The target is the COX assembly mitochondrial protein from Scleractinia.

Target sequence: MADVDADVLKDWMHQKAKLNCNSLVQAFLDCAQDRTISLAWTCRPEHKAMKQCMEGFYRRANFTKYRQEYLRTVKSK

Starting antibody Fv, numbered sequentially along each chain: VH: QVQLLESGAELARPGASVKLSCKASGYTLTSKDIQWVRQRPGQGLEWIGAIVLDVGEIRYSQKFKGKATLTADTSSSTASMQLSSLASEDSAVYYCARSYGQREYWGQGTSVTVSS VL: DIQMTQSPSSLSASLGGKVTITCKANQDIENNLAWYQHKPGKGPRLLIYYSSMLQSGISSRFSGSGSGRDYSFSISNLEPEDAATYYCLQQFDKSNTFGGGTKLEIK

All structures and binding outcomes here are computer predictions, not measurements.

## Candidate 1

We assess K to H at position 32, V to Y at 52 and G to S at 101 in VH, with Q to F at VL position 91; the binder is predicted to underperform the starting design. The original residues touch target Q33 to R35, S38, W41, A40 and R44. The candidate has no reliable pose, so we cannot tell which contact fails.

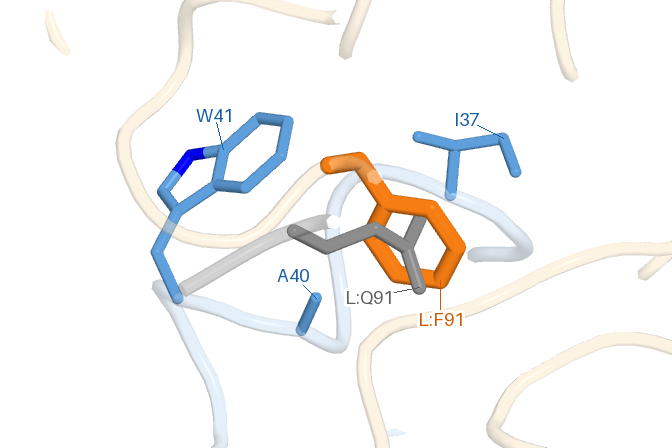
Q to F at VL position 91 near target I37, A40 and W41, with the old side chain gray, the new one orange and the target blue. Only one of the repeated predictions is pictured each time, with dashes for its possible hydrogen bonds; the discussion ignores those that don't recur across predictions.

## Candidate 2

In silico, K to V at position 32, V to L at 52 and D to G at 54 in VH, with Y to F at VL position 50, should lower affinity. Again the model cannot place the binder with confidence. Glycine cannot keep the salt bridge from VH D54 to target R35, and phenylalanine lacks the hydroxyl with which VL Y50 bonds to the target L39 backbone. Either loss may contribute.

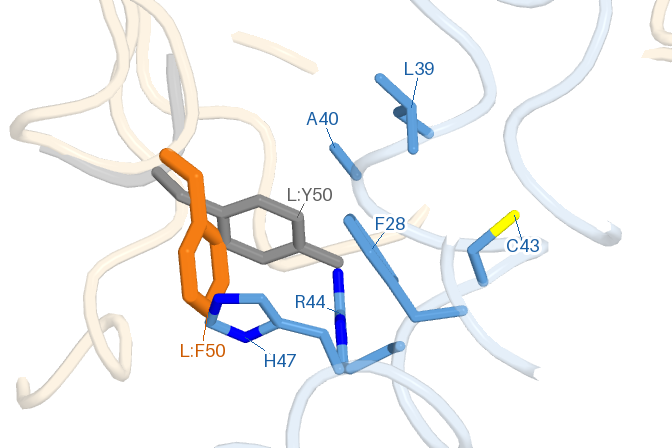
Y to F at VL position 50, overlaid on the earlier pose, near target F28, L39, A40 and H47.

## Candidate 3

Our calculations indicate that N to E at VL position 32 and Q to E at VL position 91 are about neutral toward complex formation. VL E32 turns a hydrogen bond with target R44 into a salt bridge and touches A40, while VL E91 adds contact with target I37. The cost of taking two charges out of water may cancel these gains. The starting design stays.

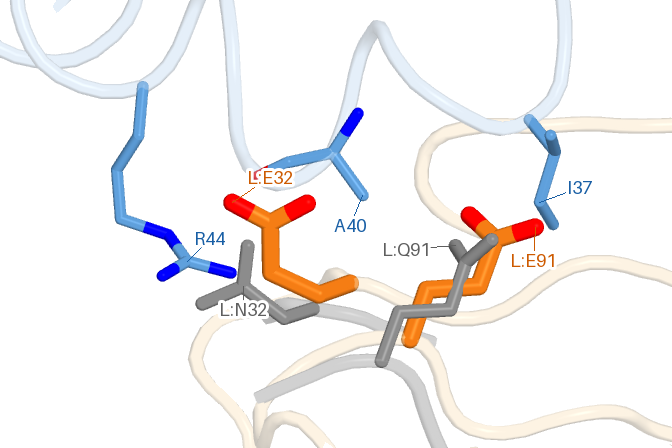
N to E at VL position 32 and Q to E at VL position 91, with target I37, A40 and R44.

## Candidate 4

We assess S to D at VL position 52, in CDR-L2; the binder is predicted to outperform the starting design by a wide margin. Neither residue makes a lasting target contact, so direct contacts do not explain the gain, although attraction to nearby positive charge is plausible. Elsewhere, VH K32 shifts its hydrogen bond from target Q33 to D34, and VH D33 gains one to target T36. This becomes the best design so far.

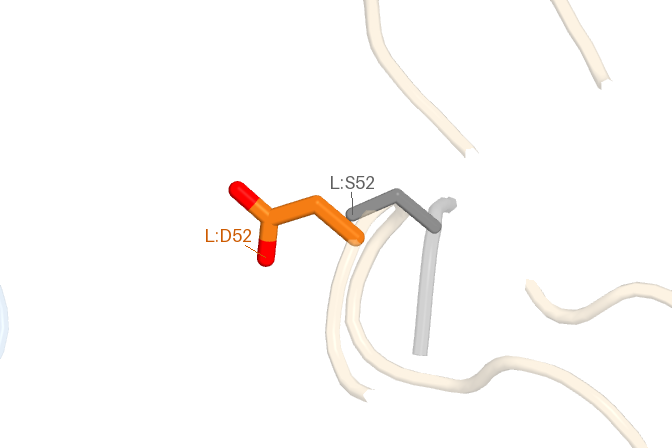
S to D at VL position 52, with no target residue near enough to draw.

## Candidate 5

In silico, E to S at VH position 104 and Y to D at VL position 50 should lower affinity. Both residues at VH 104 touch target T36. VL D50 gains a hydrogen bond to target H47 and a salt bridge to K51, but gives up the tyrosine's broad contact with F28, L39 and A40. The new polar bonds may not repay that loss, and neither substitution is kept.

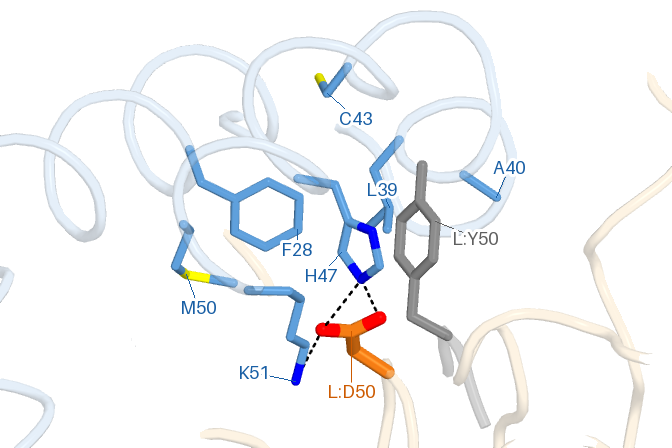
Y to D at VL position 50, with target F28, L39, A40, H47 and K51.

## Candidate 6

Our calculations indicate that S to W at position 31, K to E at 32, G to L at 101 and E to S at 104, all in VH, strongly disfavor complex formation. No dependable pose emerges. VH K32 and G101 normally bond to the target D34 backbone, so added bulk or negative charge around this acidic loop residue may be disruptive.

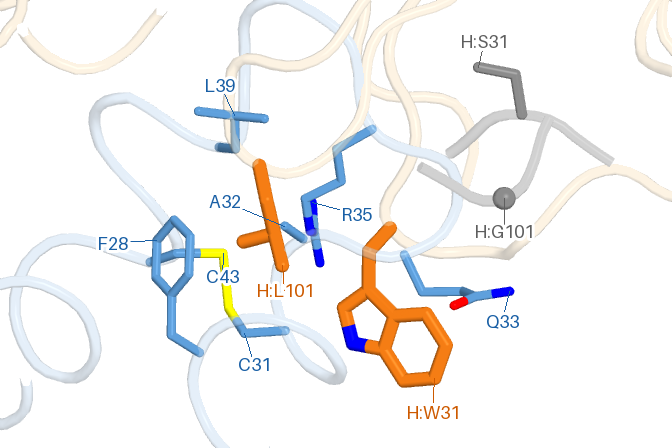
S to W at VH position 31 and G to L at VH position 101, overlaid on the earlier pose, near target A32, Q33 and R35.

## Candidate 7

We assess T to H at position 30, Q to L at 35 and G to Y at 101 in VH, with Y to T at VL position 50; the binder is predicted to underperform the best design so far. VH H30, like the threonine, only grazes target D34, and VH L35 moves from target I37 to T36. VH Y101 touches target Q33 but loses the backbone pairing with D34. VL T50 keeps target F28 and H47 while releasing L39 and A40. The lost backbone bonds are a plausible cost.

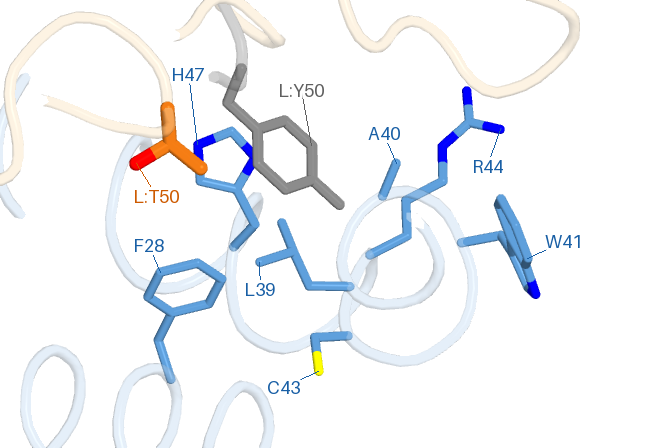
Y to T at VL position 50, with target F28, L39, A40 and H47.

## Candidate 8

In silico, Q to L at VH position 102 and Y to S at VL position 50 should raise affinity. In CDR-H3, leucine replaces a hydrogen bond to the target L29 backbone with packing against L29, A32 and Q33, a largely nonpolar patch that suits it. VL S50 leaves the tyrosine's hydrophobic contacts and hydrogen bonds to target H47 and K51. Either change could drive the gain, and both are carried forward.

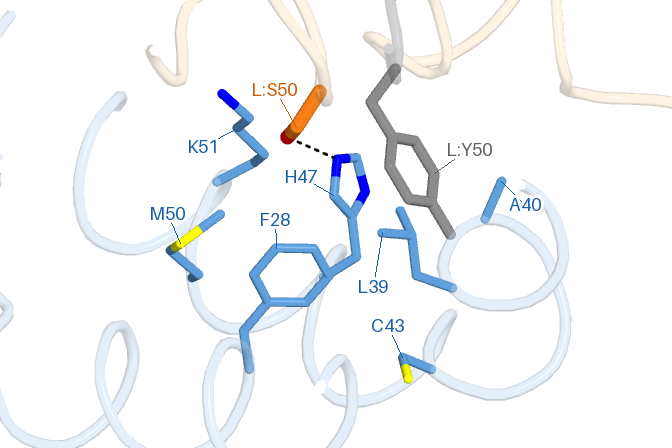
Y to S at VL position 50, with target F28, L39, H47 and K51.

## Candidate 9

Our calculations indicate that S to G at VH position 99, with S to N at position 50, D to N at 52 and D to S at 93 in VL, disfavors complex formation. In the best design so far, VL D52 now hydrogen bonds to target H14 and forms a salt bridge with K51. Neutral asparagine does neither, suggesting that the charge matters. VL N50 loses the bonds to target H47 and K51, and VH G99 loses the bond to the target R35 backbone. VL position 93 has no stable contact either way.

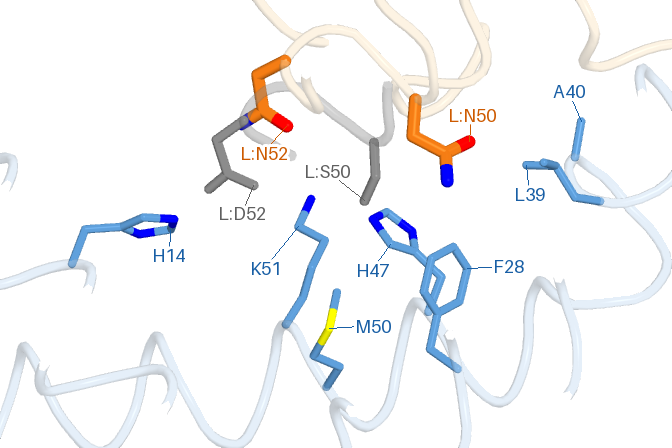
S to N at VL position 50 and D to N at VL position 52, with target H14, H47 and K51.

## Candidate 10

We assess S to P at position 31, V to F at 52 and D to M at 54 in VH, with S to L at VL position 51; the binder is predicted to fall far below the best design so far. VH F52 adds contact with target I37, but VH M54 can only lie against target R35, without a salt bridge. VH P31 has no lasting contact, and its neighbors lose their bonds to target D34, perhaps because proline constrains CDR-H1. VL position 51 still only brushes target K51.

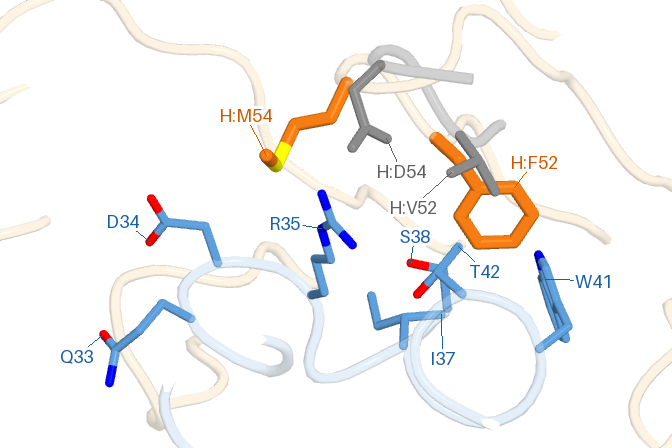
V to F at VH position 52 and D to M at VH position 54, with target R35, I37, S38 and W41.

## Candidate 11

In silico, G to K at position 101 and L to K at 102 in VH, with D to S at position 52 and F to Y at 92 in VL, should sharply lower affinity. VH K101 loses the backbone pairing with target D34, and VH K102 abandons the L29 and A32 patch. Neither lysine forms a salt bridge in return. VL S52 gives up the one to target K51, while VL Y92 preserves the contacts with target R44.

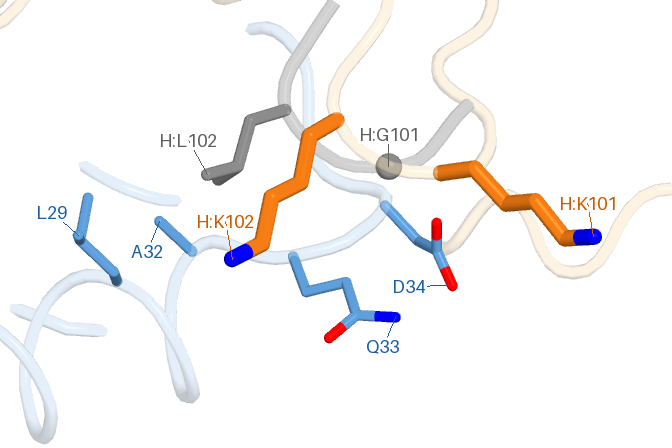
G to K at VH position 101 and L to K at VH position 102, with target L29, A32, Q33 and D34.

## Candidate 12

Our calculations indicate that D to S at VH position 33 and D to Y at VH position 54 strongly disfavor complex formation. VH D33 hydrogen bonds to both the backbone and side chains of target T36 and S38, whereas serine merely touches T36. VH Y54 reaches target T42 but sacrifices the salt bridge with R35. The two carboxylates appear to anchor this stretch, though their shares cannot be separated.

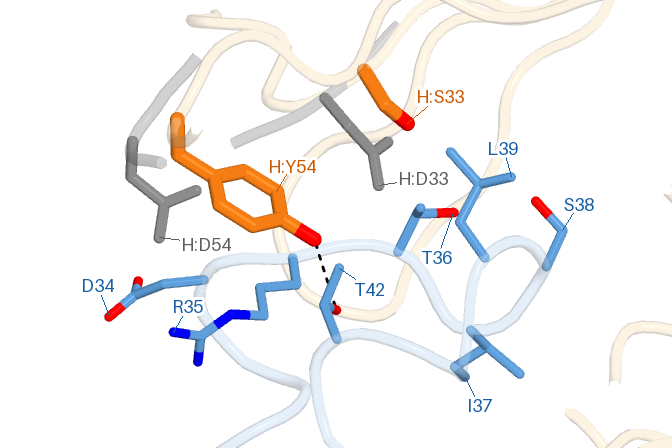
D to S at VH position 33 and D to Y at VH position 54, with target R35, T36, S38 and T42.

## Candidate 13

We assess S to G at VH position 99 and N to K at VL position 32; the binder is predicted to underperform the best design so far. VH G99 again loses the bond to the target R35 backbone. VL K32 reaches target A40 and H47 more fully than asparagine, but puts a positive charge beside R44, where repulsion is likely. VL S50 also loses its bond to target H47.

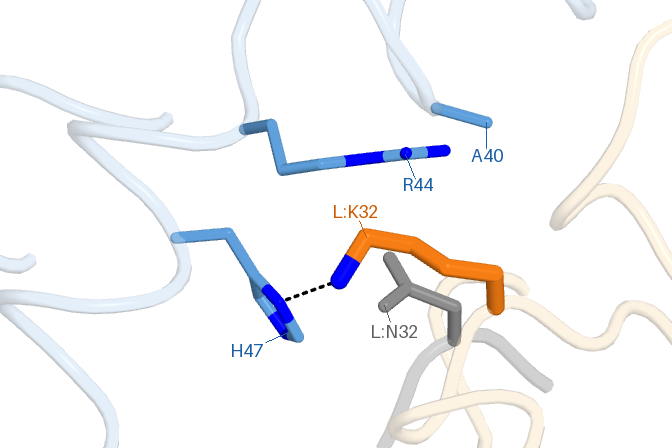
N to K at VL position 32, with target A40, R44 and H47.

## Candidate 14

In silico, S to V at VL position 51 and D to E at VL position 52 should lower affinity. Valine loses the serine's faint contact with target K51. Glutamate keeps the K51 salt bridge but not the hydrogen bond to target H14, and VL S50 loses its bond to target H47. Charge alone seems insufficient, and side-chain length and shape may also matter in this loop.

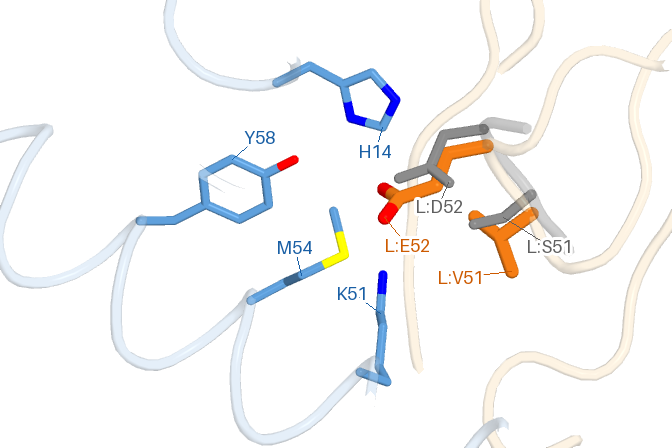
S to V at VL position 51 and D to E at VL position 52, with target H14 and K51.

## Candidate 15

Our calculations indicate that N to D at position 31, N to L at 32, Q to A at 91 and F to Y at 92, all in VL, favor complex formation. VL D31 adds a salt bridge to target K51. VL L32 rests against target A40, R44 and H47, which asparagine only grazes, and brings no charge. VL A91 and Y92 lose some packing but keep their backbone bonds to target R44. The new salt bridge and packing plausibly explain the gain, and all four substitutions are carried forward.

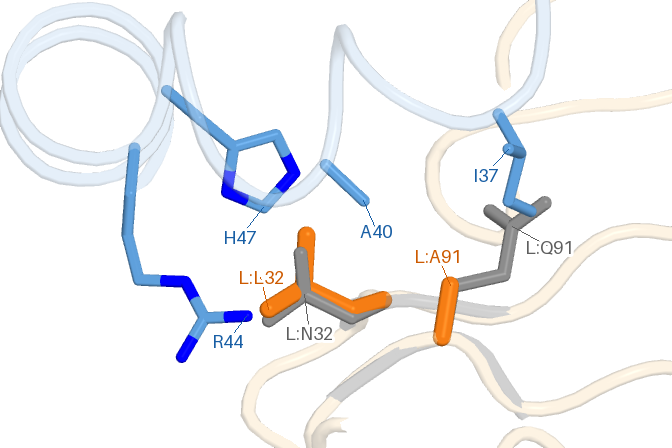
N to L at VL position 32 and Q to A at VL position 91, with target I37, A40, R44 and H47.

## Candidate 16

We assess S to Y at VL position 50, a return to the original residue; the binder is predicted to underperform the best design so far. Tyrosine regains broad contact with target F28, L39 and A40, but the serine's hydrogen bonds to H47 and K51 disappear. This single substitution shows that the model prefers serine in this background, despite the ring's wider reach.

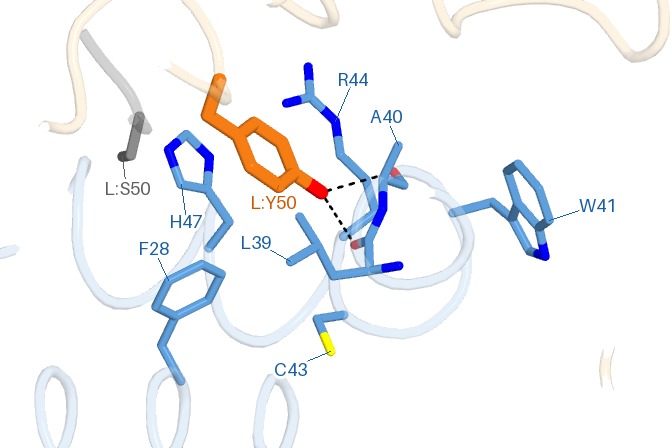
S to Y at VL position 50, with target F28, L39, A40, R44 and H47.

## Candidate 17

In silico, Q to K at position 35 and G to S at 101 in VH, with Y to L at position 49 and S to A at 50 in VL, should greatly lower affinity. The pose shifts. VH K35 bonds to target T36 but leaves I37, and VH S101 loses the backbone pairing with target D34. VL L49 moves from target F28 to A32 and T36. VL A50, lacking a hydroxyl, touches target F28 instead of bonding to H47 and K51. With so much movement, no single cause stands out.

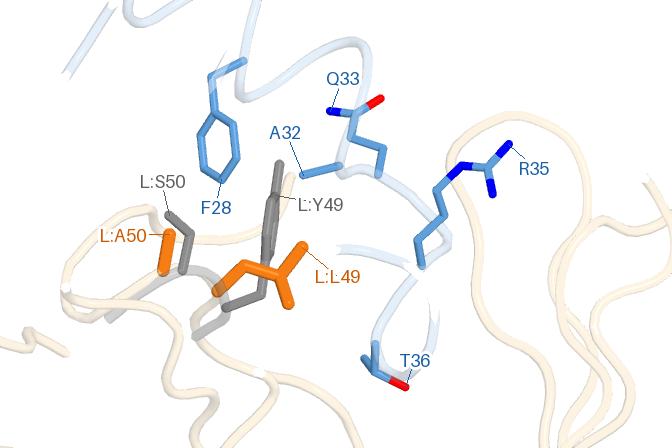
Y to L at VL position 49 and S to A at VL position 50, with the old binder overlaid on the new pose, near target F28, A32 and T36.

## Candidate 18

Our calculations indicate that S to D at VL position 50 disfavors complex formation. Aspartate touches target H47 but makes none of the serine's hydrogen bonds and no salt bridge to K51. With VL D31 and D52 already engaging that lysine, another carboxylate may crowd the site with negative charge.

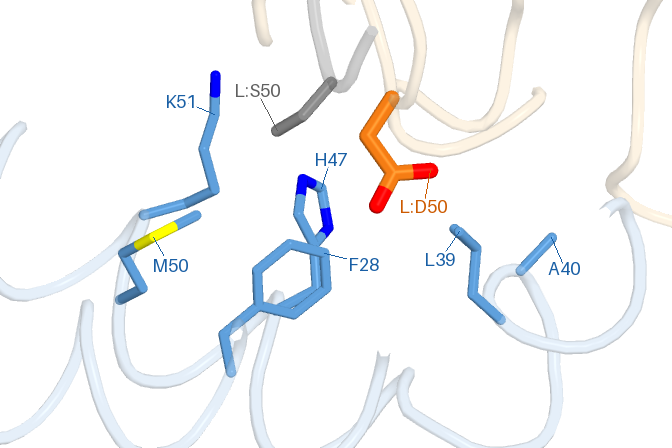
S to D at VL position 50, with target F28, H47 and K51.

## What the predictions favor

The best design overall is candidate 15, which has a confidently modelled interface and is predicted to bind far better than the starting design. It carries Q to L at VH position 102 and, in VL, N to D at 31, N to L at 32, Y to S at 50, S to D at 52, Q to A at 91 and F to Y at 92.

Final sequence: VH: QVQLLESGAELARPGASVKLSCKASGYTLTSKDIQWVRQRPGQGLEWIGAIVLDVGEIRYSQKFKGKATLTADTSSSTASMQLSSLASEDSAVYYCARSYGLREYWGQGTSVTVSS VL: DIQMTQSPSSLSASLGGKVTITCKANQDIEDLLAWYQHKPGKGPRLLIYSSDMLQSGISSRFSGSGSGRDYSFSISNLEPEDAATYYCLQAYDKSNTFGGGTKLEIK

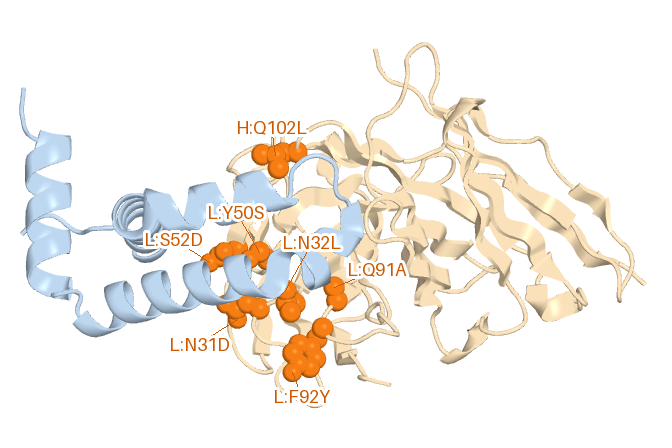
The final complex, with the target pale blue, the binder pale orange and the side chains that differ from the start as orange spheres.

Along target Q33 to S38, the predictions favor keeping the polar network of VH: D33 for target T36 and S38, D54 for target R35, and K32, S99 and G101 along the target backbone. Every candidate that replaces one of these fares worse, although always with other substitutions present.

Around target H14, H47 and K51, they favor short polar side chains in VL: aspartate at 31 and 52, and serine at 50. The aspartate at 52 and the serine at 50 have the firmest support, because single substitutions test them. Leucine appears to suit VH position 102, against target L29 and A32, and VL position 32, against target A40, R44 and H47. VL positions 91 and 92 bond to target R44 through their backbones and tolerate some side-chain variety.

The predictions argue against positive charge beside target R44, any side chain at VH position 101, trading the VH aspartates for extra packing, and tyrosine or aspartate in place of VL S50.